Nanobody variants against the bacterial mutator protein MutT4

An arginine on one strand of MutT4, the target, meets the starting nanobody through a salt bridge, a hydrogen bond to the binder's backbone and contact with a tyrosine ring. The site around it mixes acidic helices with aromatic and other nonpolar side chains.

Target sequence: MTDITVDLNGYCVNLRVAAIVTRGTEVLLCRPRGHDWWFLPGGRIKTNEDSHAALHRELTEEIGPGFEVIRPTVIVENFFDLDGTRFHELCTIYEVAWNGGELNGNPAEYEEVFAWFPREQLADIVLKPDFLKEPINNPQPGLQLIVNRDN

Starting nanobody: QVQLVESGGGLVQAGGSLRLSCAASGFTFRKYNFGWYRQAPGKQRELVAAIIYDVVKKYGDSVKGRFTISRGNAKNTVYLQMNSLSVEDTAVYYCADGHQFHPWGFGGEEPDYWGQGTQVTVSS

Backbone model:
Amino acid sequence: MTDITVDLNGYCVNLRVAAIVTRGTEVLLCRPRGHDWWFLPGGRIKTNEDSHAALHRELTEEIGPGFEVIRPTVIVENFFDLDGTRFHELCTIYEVAWNGGELNGNPAEYEEVFAWFPREQLADIVLKPDFLKEPINNPQPGLQLIVNRDN
Amino acid sequence: QVQLVESGGGLVQAGGSLRLSCAASGFTFRKYNFGWYRQAPGKQRELVAAIIYDVVKKYGDSVKGRFTISRGNAKNTVYLQMNSLSVEDTAVYYCADGHQFHPWGFGGEEPDYWGQGTQVTVSS
Repeated sequence: MTDITVDLNGYCVNLRVAAIVTRGTEVLLCRPRGHDWWFLPGGRIKTNEDSHAALHRELTEEIGPGFEVIRPTVIVENFFDLDGTRFHELCTIYEVAWNGGELNGNPAEYEEVFAWFPREQLADIVLKPDFLKEPINNPQPGLQLIVNRDN
Repeated sequence: QVQLVESGGGLVQAGGSLRLSCAASGFTFRKYNFGWYRQAPGKQRELVAAIIYDVVKKYGDSVKGRFTISRGNAKNTVYLQMNSLSVEDTAVYYCADGHQFHPWGFGGEEPDYWGQGTQVTVSS
């Protein structure tokens, strides 16, 4: 099995998952070391792997066991340019509950720093992409489709 | 804890080939992008090649068609295959942790971690 990213006619086509991981009223975010912006934990889907399996695998690696995958909540069709490369991406975002103790990852050995944020603090941080603040703070009962085009 | 260690440099005749390796440790290798940079005497460090995920490869104009970047995720290693070498390719070659690219188009622009470098010398 291999991560699903392909070059199709000059577009980088990418399939990903991400998680809104909650503990009470707090949400888990990660930040690259040495940077001041935050994002949702997640990763790429592999060939012959469904999005639920991919999410479970990625979270087990990043934060360890102790979570429960609740449901998919947002699908994002994301069109953006990064360093002159055009991306066409589909990302499935899941609601996830954390029921463990301390995160079972090794933040000192990763490029990323993990932290818990009360939802009200999201307005005061740089979240990338910023449009995810809305579904994090106001989850909808059904599955929501968001189309993002950077231009 | 993050460590990038280059190897495979050395002396080679013009027209020859070398393969550089960069062993990476201290992080989840497959989630990161990587680049090769070089610095010749009296010159600024320049990007030679970058690999985004496993697929998107970018090259400097002077090496395009001669050099190939690749990665072995099972070995946590980034490679640079250098063919048709000329004296202008003489430099210290550095492996660098590329910016962590996320599907939302966000990341830093400068590498976060650098290796110690490996010397490549091309004789005429």

All structures and outcomes here are computed, and no affinity is measured. Numbering runs sequentially along each chain, without an antibody scheme, and the arginine is target Arg44. Each round mutates the baseline, meaning the best design so far, within its binding loops CDR1, CDR2 and CDR3. Mutated residues always belong to the binder, and the partners they touch belong to the target.

1. Y53H and K58N alter CDR2, where Tyr53 rests against target Thr5 and Arg44, and Lys58 hydrogen-bonds to Thr85 and the Asp83 backbone. The prediction for the pair: a worse binder. The variant cannot be placed reliably, so its contacts are unknown. Both new side chains are shorter and may fail to reach the old partners. The starting design remains the baseline.

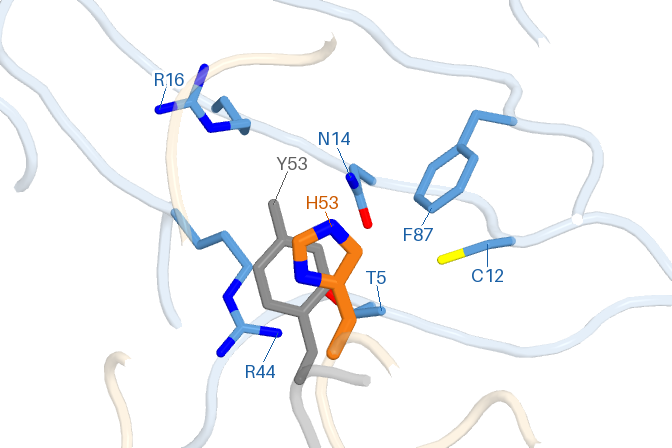
Y53H near target Thr5 and Arg44, with the old side chain gray, the new one orange and target residues blue. These views use one predicted model apiece and draw its polar contacts as dashes; the text counts only contacts that most of the models share.

2. F101V and G105A fall in CDR3. Phe101 has no consistent partner, and Gly105 only grazes target Phe80 and Leu82. The pair likely leaves complex formation about unaffected and is not kept. Val101 now lies against Leu82 and Phe87, and Ala105 against Trp37, but these small nonpolar contacts apparently bring no net benefit.

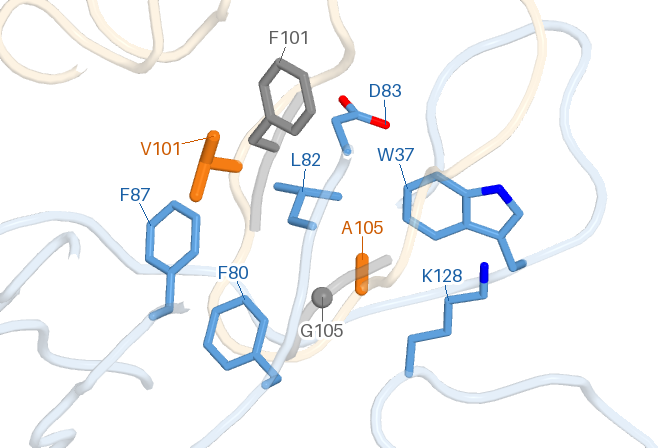
G105A and F101V with target Trp37, Phe80, Leu82 and Phe87.

3. D54W replaces the CDR2 aspartate that forms a salt bridge with target Arg44, and G107F replaces a CDR3 glycine with no lasting contact. With these mutations, the modelled hold on the target loosens greatly. No dependable pose emerges. Tryptophan cannot balance the arginine's charge, and phenylalanine may restrict a loop that needs glycine's flexibility; either could be responsible.

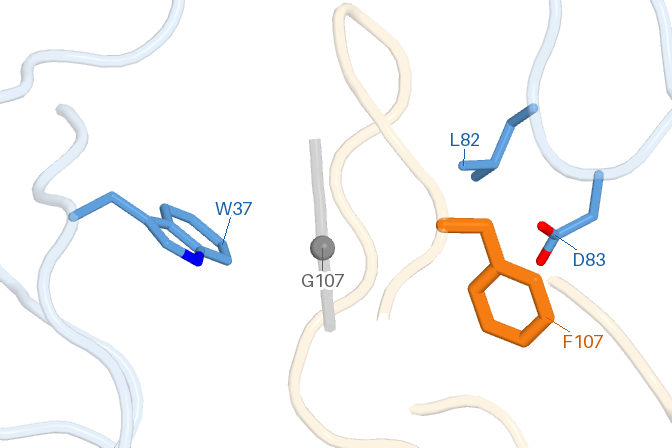
G107F laid onto the earlier design's pose, near target Trp37, Leu82 and Asp83.

4. F27Y, K31T and W104Q span two loops. In CDR1, Phe27 touches target Glu111 and shares a backbone hydrogen bond with Glu109, while Lys31 pairs with Glu58 and Glu62. In CDR3, Trp104 fills a largely nonpolar patch that includes Val76, Cys91, Pro129 and Leu132. Computed scoring places the variant below the baseline. Its geometry is uncertain, though the loss of Lys31's positive charge beside an acidic helix is one plausible cost.

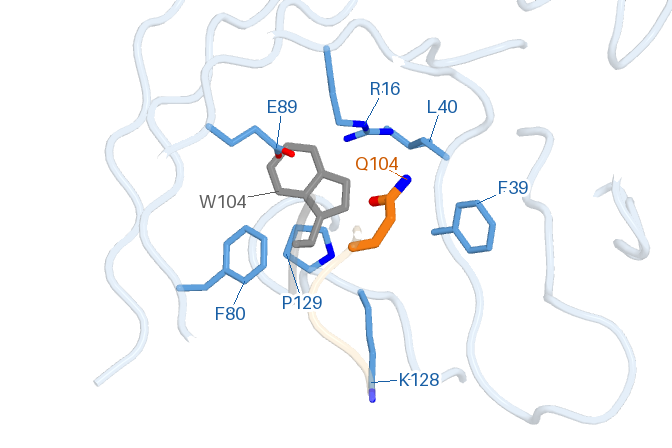
W104Q with target Arg16, Phe39, Lys128 and Pro129.

5. Y53D and Q100D introduce aspartates where Tyr53 leans on target Thr5 and Arg44, and where Gln100 of CDR3 hydrogen-bonds to Glu112. According to the prediction, this variant binds far worse than the baseline. There is no trustworthy pose to inspect. A short carboxylate may be a poor substitute for the broad tyrosine ring, but its effect cannot be separated from that of Q100D.

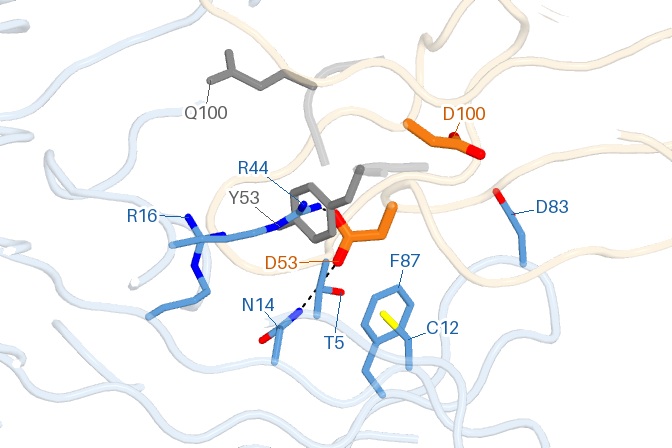
Y53D and Q100D with target Thr5, Arg16 and Arg44.

6. Y53F removes the hydroxyl from the ring beside target Thr5 and Arg44, and D54Y replaces the acid paired with that arginine. The computed result: a much worse binder, with no settled placement. Since phenylalanine preserves the ring, the missing charge at position 54 is the likelier cause, although the hydroxyl may matter too.

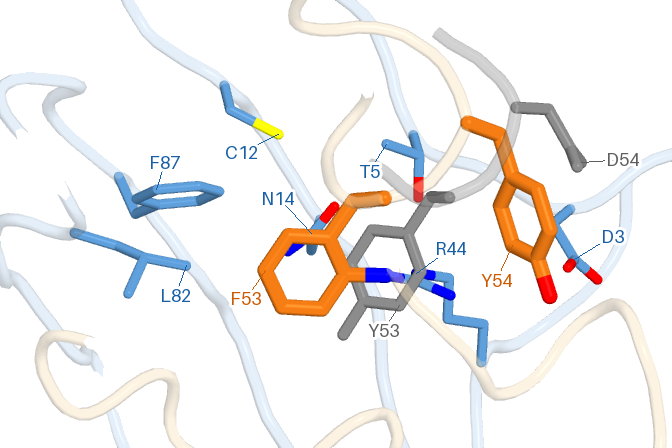
Y53F and D54Y with target Asp3, Thr5 and Arg44.

7. D54K reverses the charge facing target Arg44. It comes with D97G and Y113Q in CDR3, where Asp97 has no regular partner and Tyr113 lies against Glu111. The combination is predicted to strongly disfavor complex formation. The new contacts are unresolved, but lysine would be expected to repel the arginine that aspartate attracts.

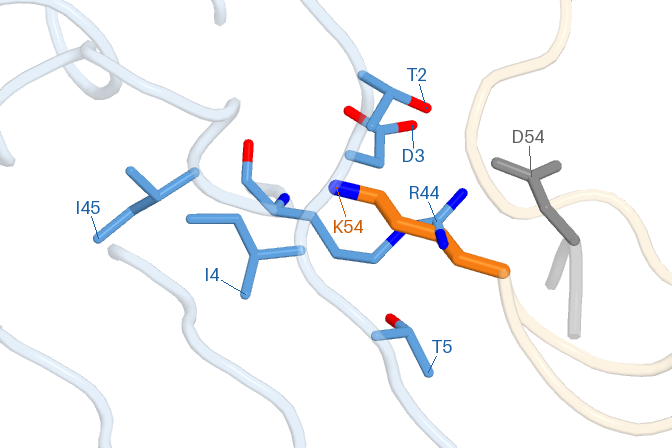
D54K laid onto the earlier design's pose, near target Asp3, Thr5 and Arg44.

8. D97R, H102G and W104T all lie in CDR3. Asp97 makes no stable contact, His102 touches target Phe39, and Trp104 occupies the nonpolar patch. With these mutations, the predicted hold is essentially unchanged, and the starting design stays as the baseline. Arg97 brushes Glu111, the Gly102 backbone hydrogen-bonds to Arg16, and Thr104 retains only Pro129. Binder Tyr53 gains target Cys12, while binder Phe106 loses Lys128. Either the tryptophan contributes less than its packing suggests, or the gains offset its removal.

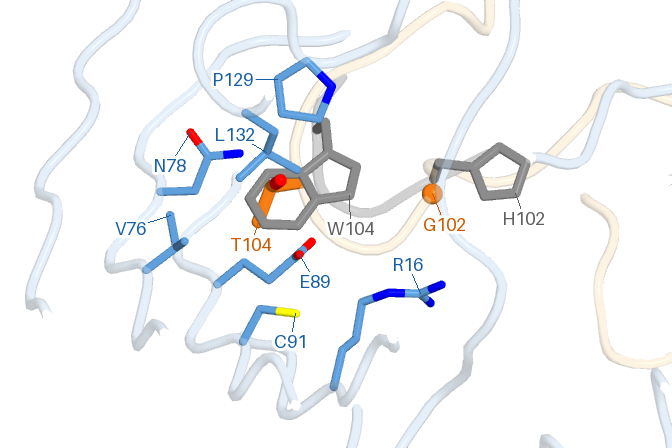
W104T and H102G with target Arg16, Val76, Cys91 and Pro129.

9. D54R substitutes arginine for the acid bridging to target Arg44, and G107E adds a charge at a glycine with no fixed partner. Computed scoring puts the pair far below the baseline. The model offers no reliable arrangement. As in round 7, repulsion from Arg44 is a reasonable inference, with a possible further cost from losing the glycine.

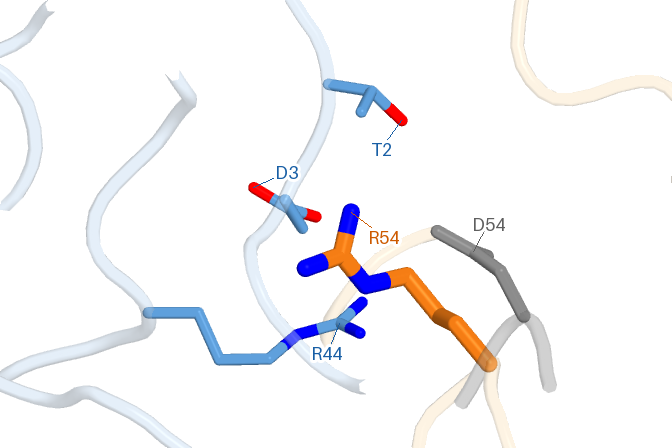
D54R laid onto the earlier design's pose, near target Thr2, Asp3 and Arg44.

10. F27S, Y53W and D54I come together. Phe27 contacts target Glu109 and Glu111, Tyr53 covers Thr5 and Arg44, and Asp54 pairs with Arg44. The prediction has this variant binding much more weakly than the baseline. Its pose is undetermined. Any of the mutations could contribute, but aromatic, basic and now aliphatic replacements for Asp54 all accompany large losses, which points to the missing acid.

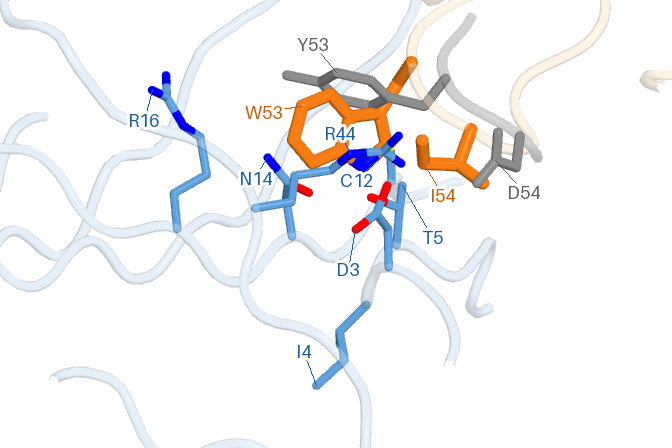
Y53W and D54I laid onto the earlier design's pose, near target Thr5, Cys12 and Arg44.

11. T28K replaces a CDR1 threonine that skims target Glu61 and Tyr110, and D54E lengthens the acid paired with Arg44. The prediction: a better binder, which becomes the baseline. Lys28 forms a salt bridge with Glu61 and touches Glu109, while Glu54 keeps the Arg44 bridge despite lying near the like charge of Asp3. Binder Lys31 gains a hydrogen bond to the Gly42 backbone, and binder Gln100 loses its bond to Glu112. The benefit plausibly comes from adding positive charge at the acidic helix while preserving the acid at 54.

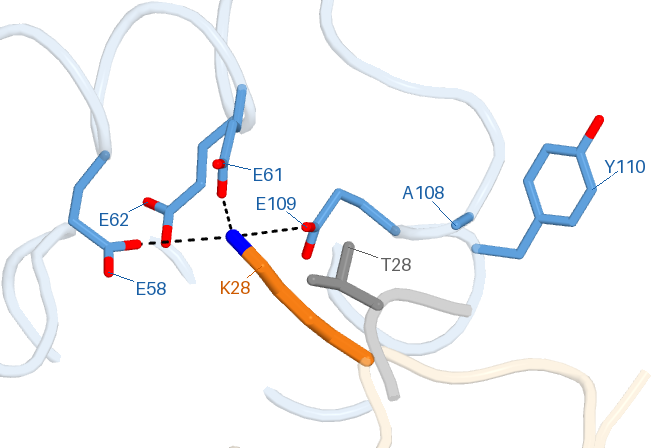
T28K with target Glu58, Glu61, Glu109 and Tyr110.

12. H102A, P103A and W104F shrink consecutive CDR3 residues. In the current baseline, His102 sits against target Trp37 and Phe39, Pro103 lightly meets Arg16 and its neighbors, and Trp104 fills the nonpolar patch. The set likely favors complex formation by a large margin and is carried forward. The pose shifts, leaving the new residues with only glancing contacts. Instead, binder His99 settles against Phe39 and hydrogen-bonds to Glu112, and binder Phe101 meets Arg16. Binder Ile52 loses Thr85, and binder Phe106 loses Lys128. Removing bulk and a rigid proline may let the loop seat its other side chains better.

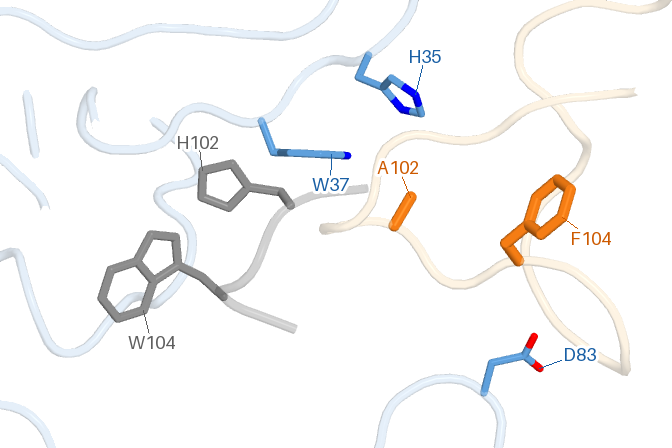
W104F and H102A near target His35, Trp37 and Asp83, with the old binder laid onto the new pose.

13. F101I and F104P each remove a ring. Phe101 lies against target Arg16, Trp37 and Phe39, whereas Phe104 scarcely reaches Asp83. With this pair, the modelled hold loosens sharply. Ile101 moves to Phe87, Pro104 contacts Phe80 and Pro129, and binder His99 loses Pro32, Phe39 and Glu112. New contacts from binder Ile52, Val56 and Gln100 do not make up the difference. A flat ring at 101 probably suits the arginine and aromatic partners. That would also explain why F101V is tolerated in round 2, before the ring is engaged, though the proline may share the blame here.

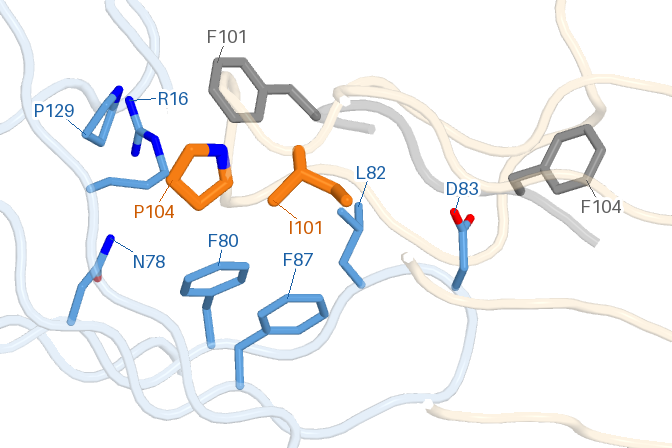
F101I and F104P with target Arg16, Phe80, Phe87 and Pro129.

14. H99V, G107K and G108N again alter CDR3. His99 touches target Pro32 and Phe39 and hydrogen-bonds to Glu112, Gly107 grazes Asp83, and Gly108 has no persistent contact. Computed scoring places the variant far below the baseline. In a shifted pose, Val99 meets Pro32 and Trp37, Lys107 meets Leu82, and Asn108 stays unengaged. Binder Phe104 and Phe106 gain contacts around the nonpolar patch, while binder Phe101 loses Arg16 and Phe39. Valine cannot supply histidine's side-chain hydrogen bond, and replacing the glycines may also reshape the loop.

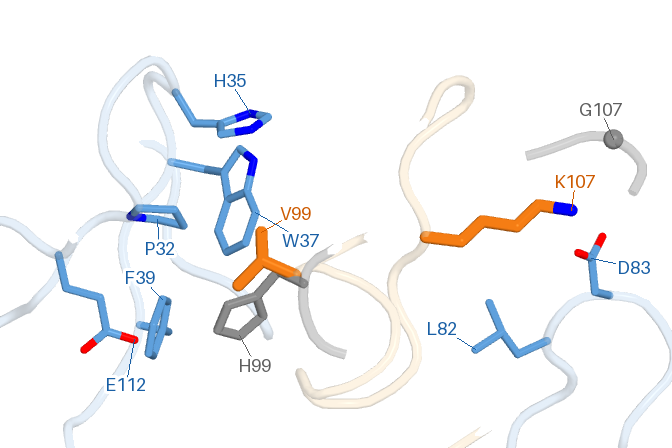
H99V and G107K with target Pro32, Phe39, Leu82 and Glu112.

15. R30V and Q100E change charges in CDR1 and CDR3. Arg30 forms salt bridges with target Asp3, Glu58 and Glu61 and a backbone hydrogen bond to Arg44, but lies near the positive Lys46 and Arg57. Gln100 only brushes Arg44 and Leu82. According to the prediction, the variant binds better than the baseline, and both mutations are kept. Val30 retains the backbone bond, and Glu100 forms a salt bridge with Arg16. This pairing and relief from repulsion may outweigh the lost bridges. The acid tried at 100 in round 5 is shorter, precedes the loop's shift and comes with Y53D, so the results need not conflict.

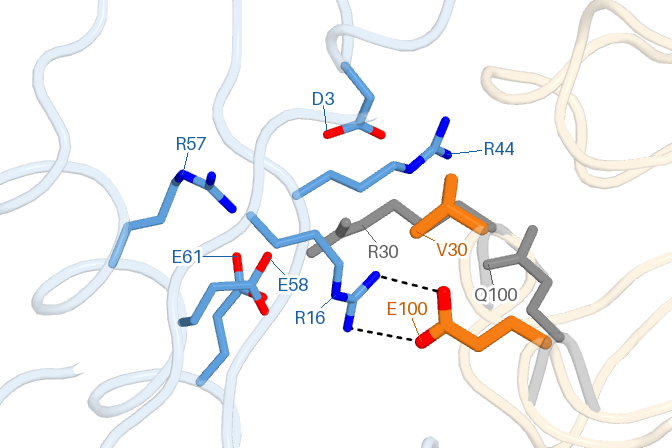
R30V and Q100E with target Arg16, Arg44, Arg57 and Glu58.

The best design overall is the round 15 variant, which carries T28K, R30V, D54E, Q100E, H102A, P103A and W104F. It is predicted to bind far better than the start, and its interface is modelled with confidence.

Final sequence: QVQLVESGGGLVQAGGSLRLSCAASGFKFVKYNFGWYRQAPGKQRELVAAIIYEVVKKYGDSVKGRFTISRGNAKNTVYLQMNSLSVEDTAVYYCADGHEFAAFGFGGEEPDYWGQGTQVTVSS

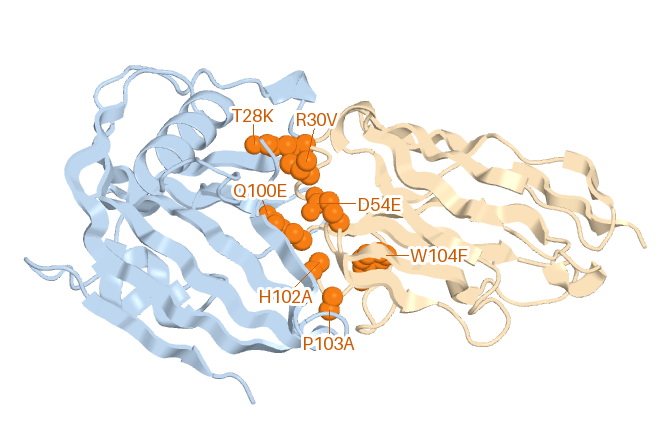
The whole final complex, with the target pale blue, the binder pale orange and side chains that differ from the start as orange spheres.

The predictions favor a binder that matches this target's charges patch by patch, although every round combines mutations and individual preferences remain inferences. The clearest is an acid at binder position 54, facing target Arg44. Binder Glu100 similarly answers Arg16, while lysines at 28 and 31 face the helix bearing Glu58, Glu61 and Glu62. Position 30 can be small and neutral, since its backbone makes the bond. In CDR2, Tyr53, Val55 and Val56 cover the target's strands, and Lys58 hydrogen-bonds to the stretch from Asp83 to Thr85.

In CDR3, the predictions favor rings at His99 and Phe101 against target Trp37 and Phe39, followed by small residues at 102 and 103. Filling the nonpolar patch with tryptophan at 104 appears unnecessary. The changes to avoid are a neutral or positive residue at 54 and, less certainly, replacing Tyr53 or Gly107, or removing the rings at 99 and 101 once they are seated on the target.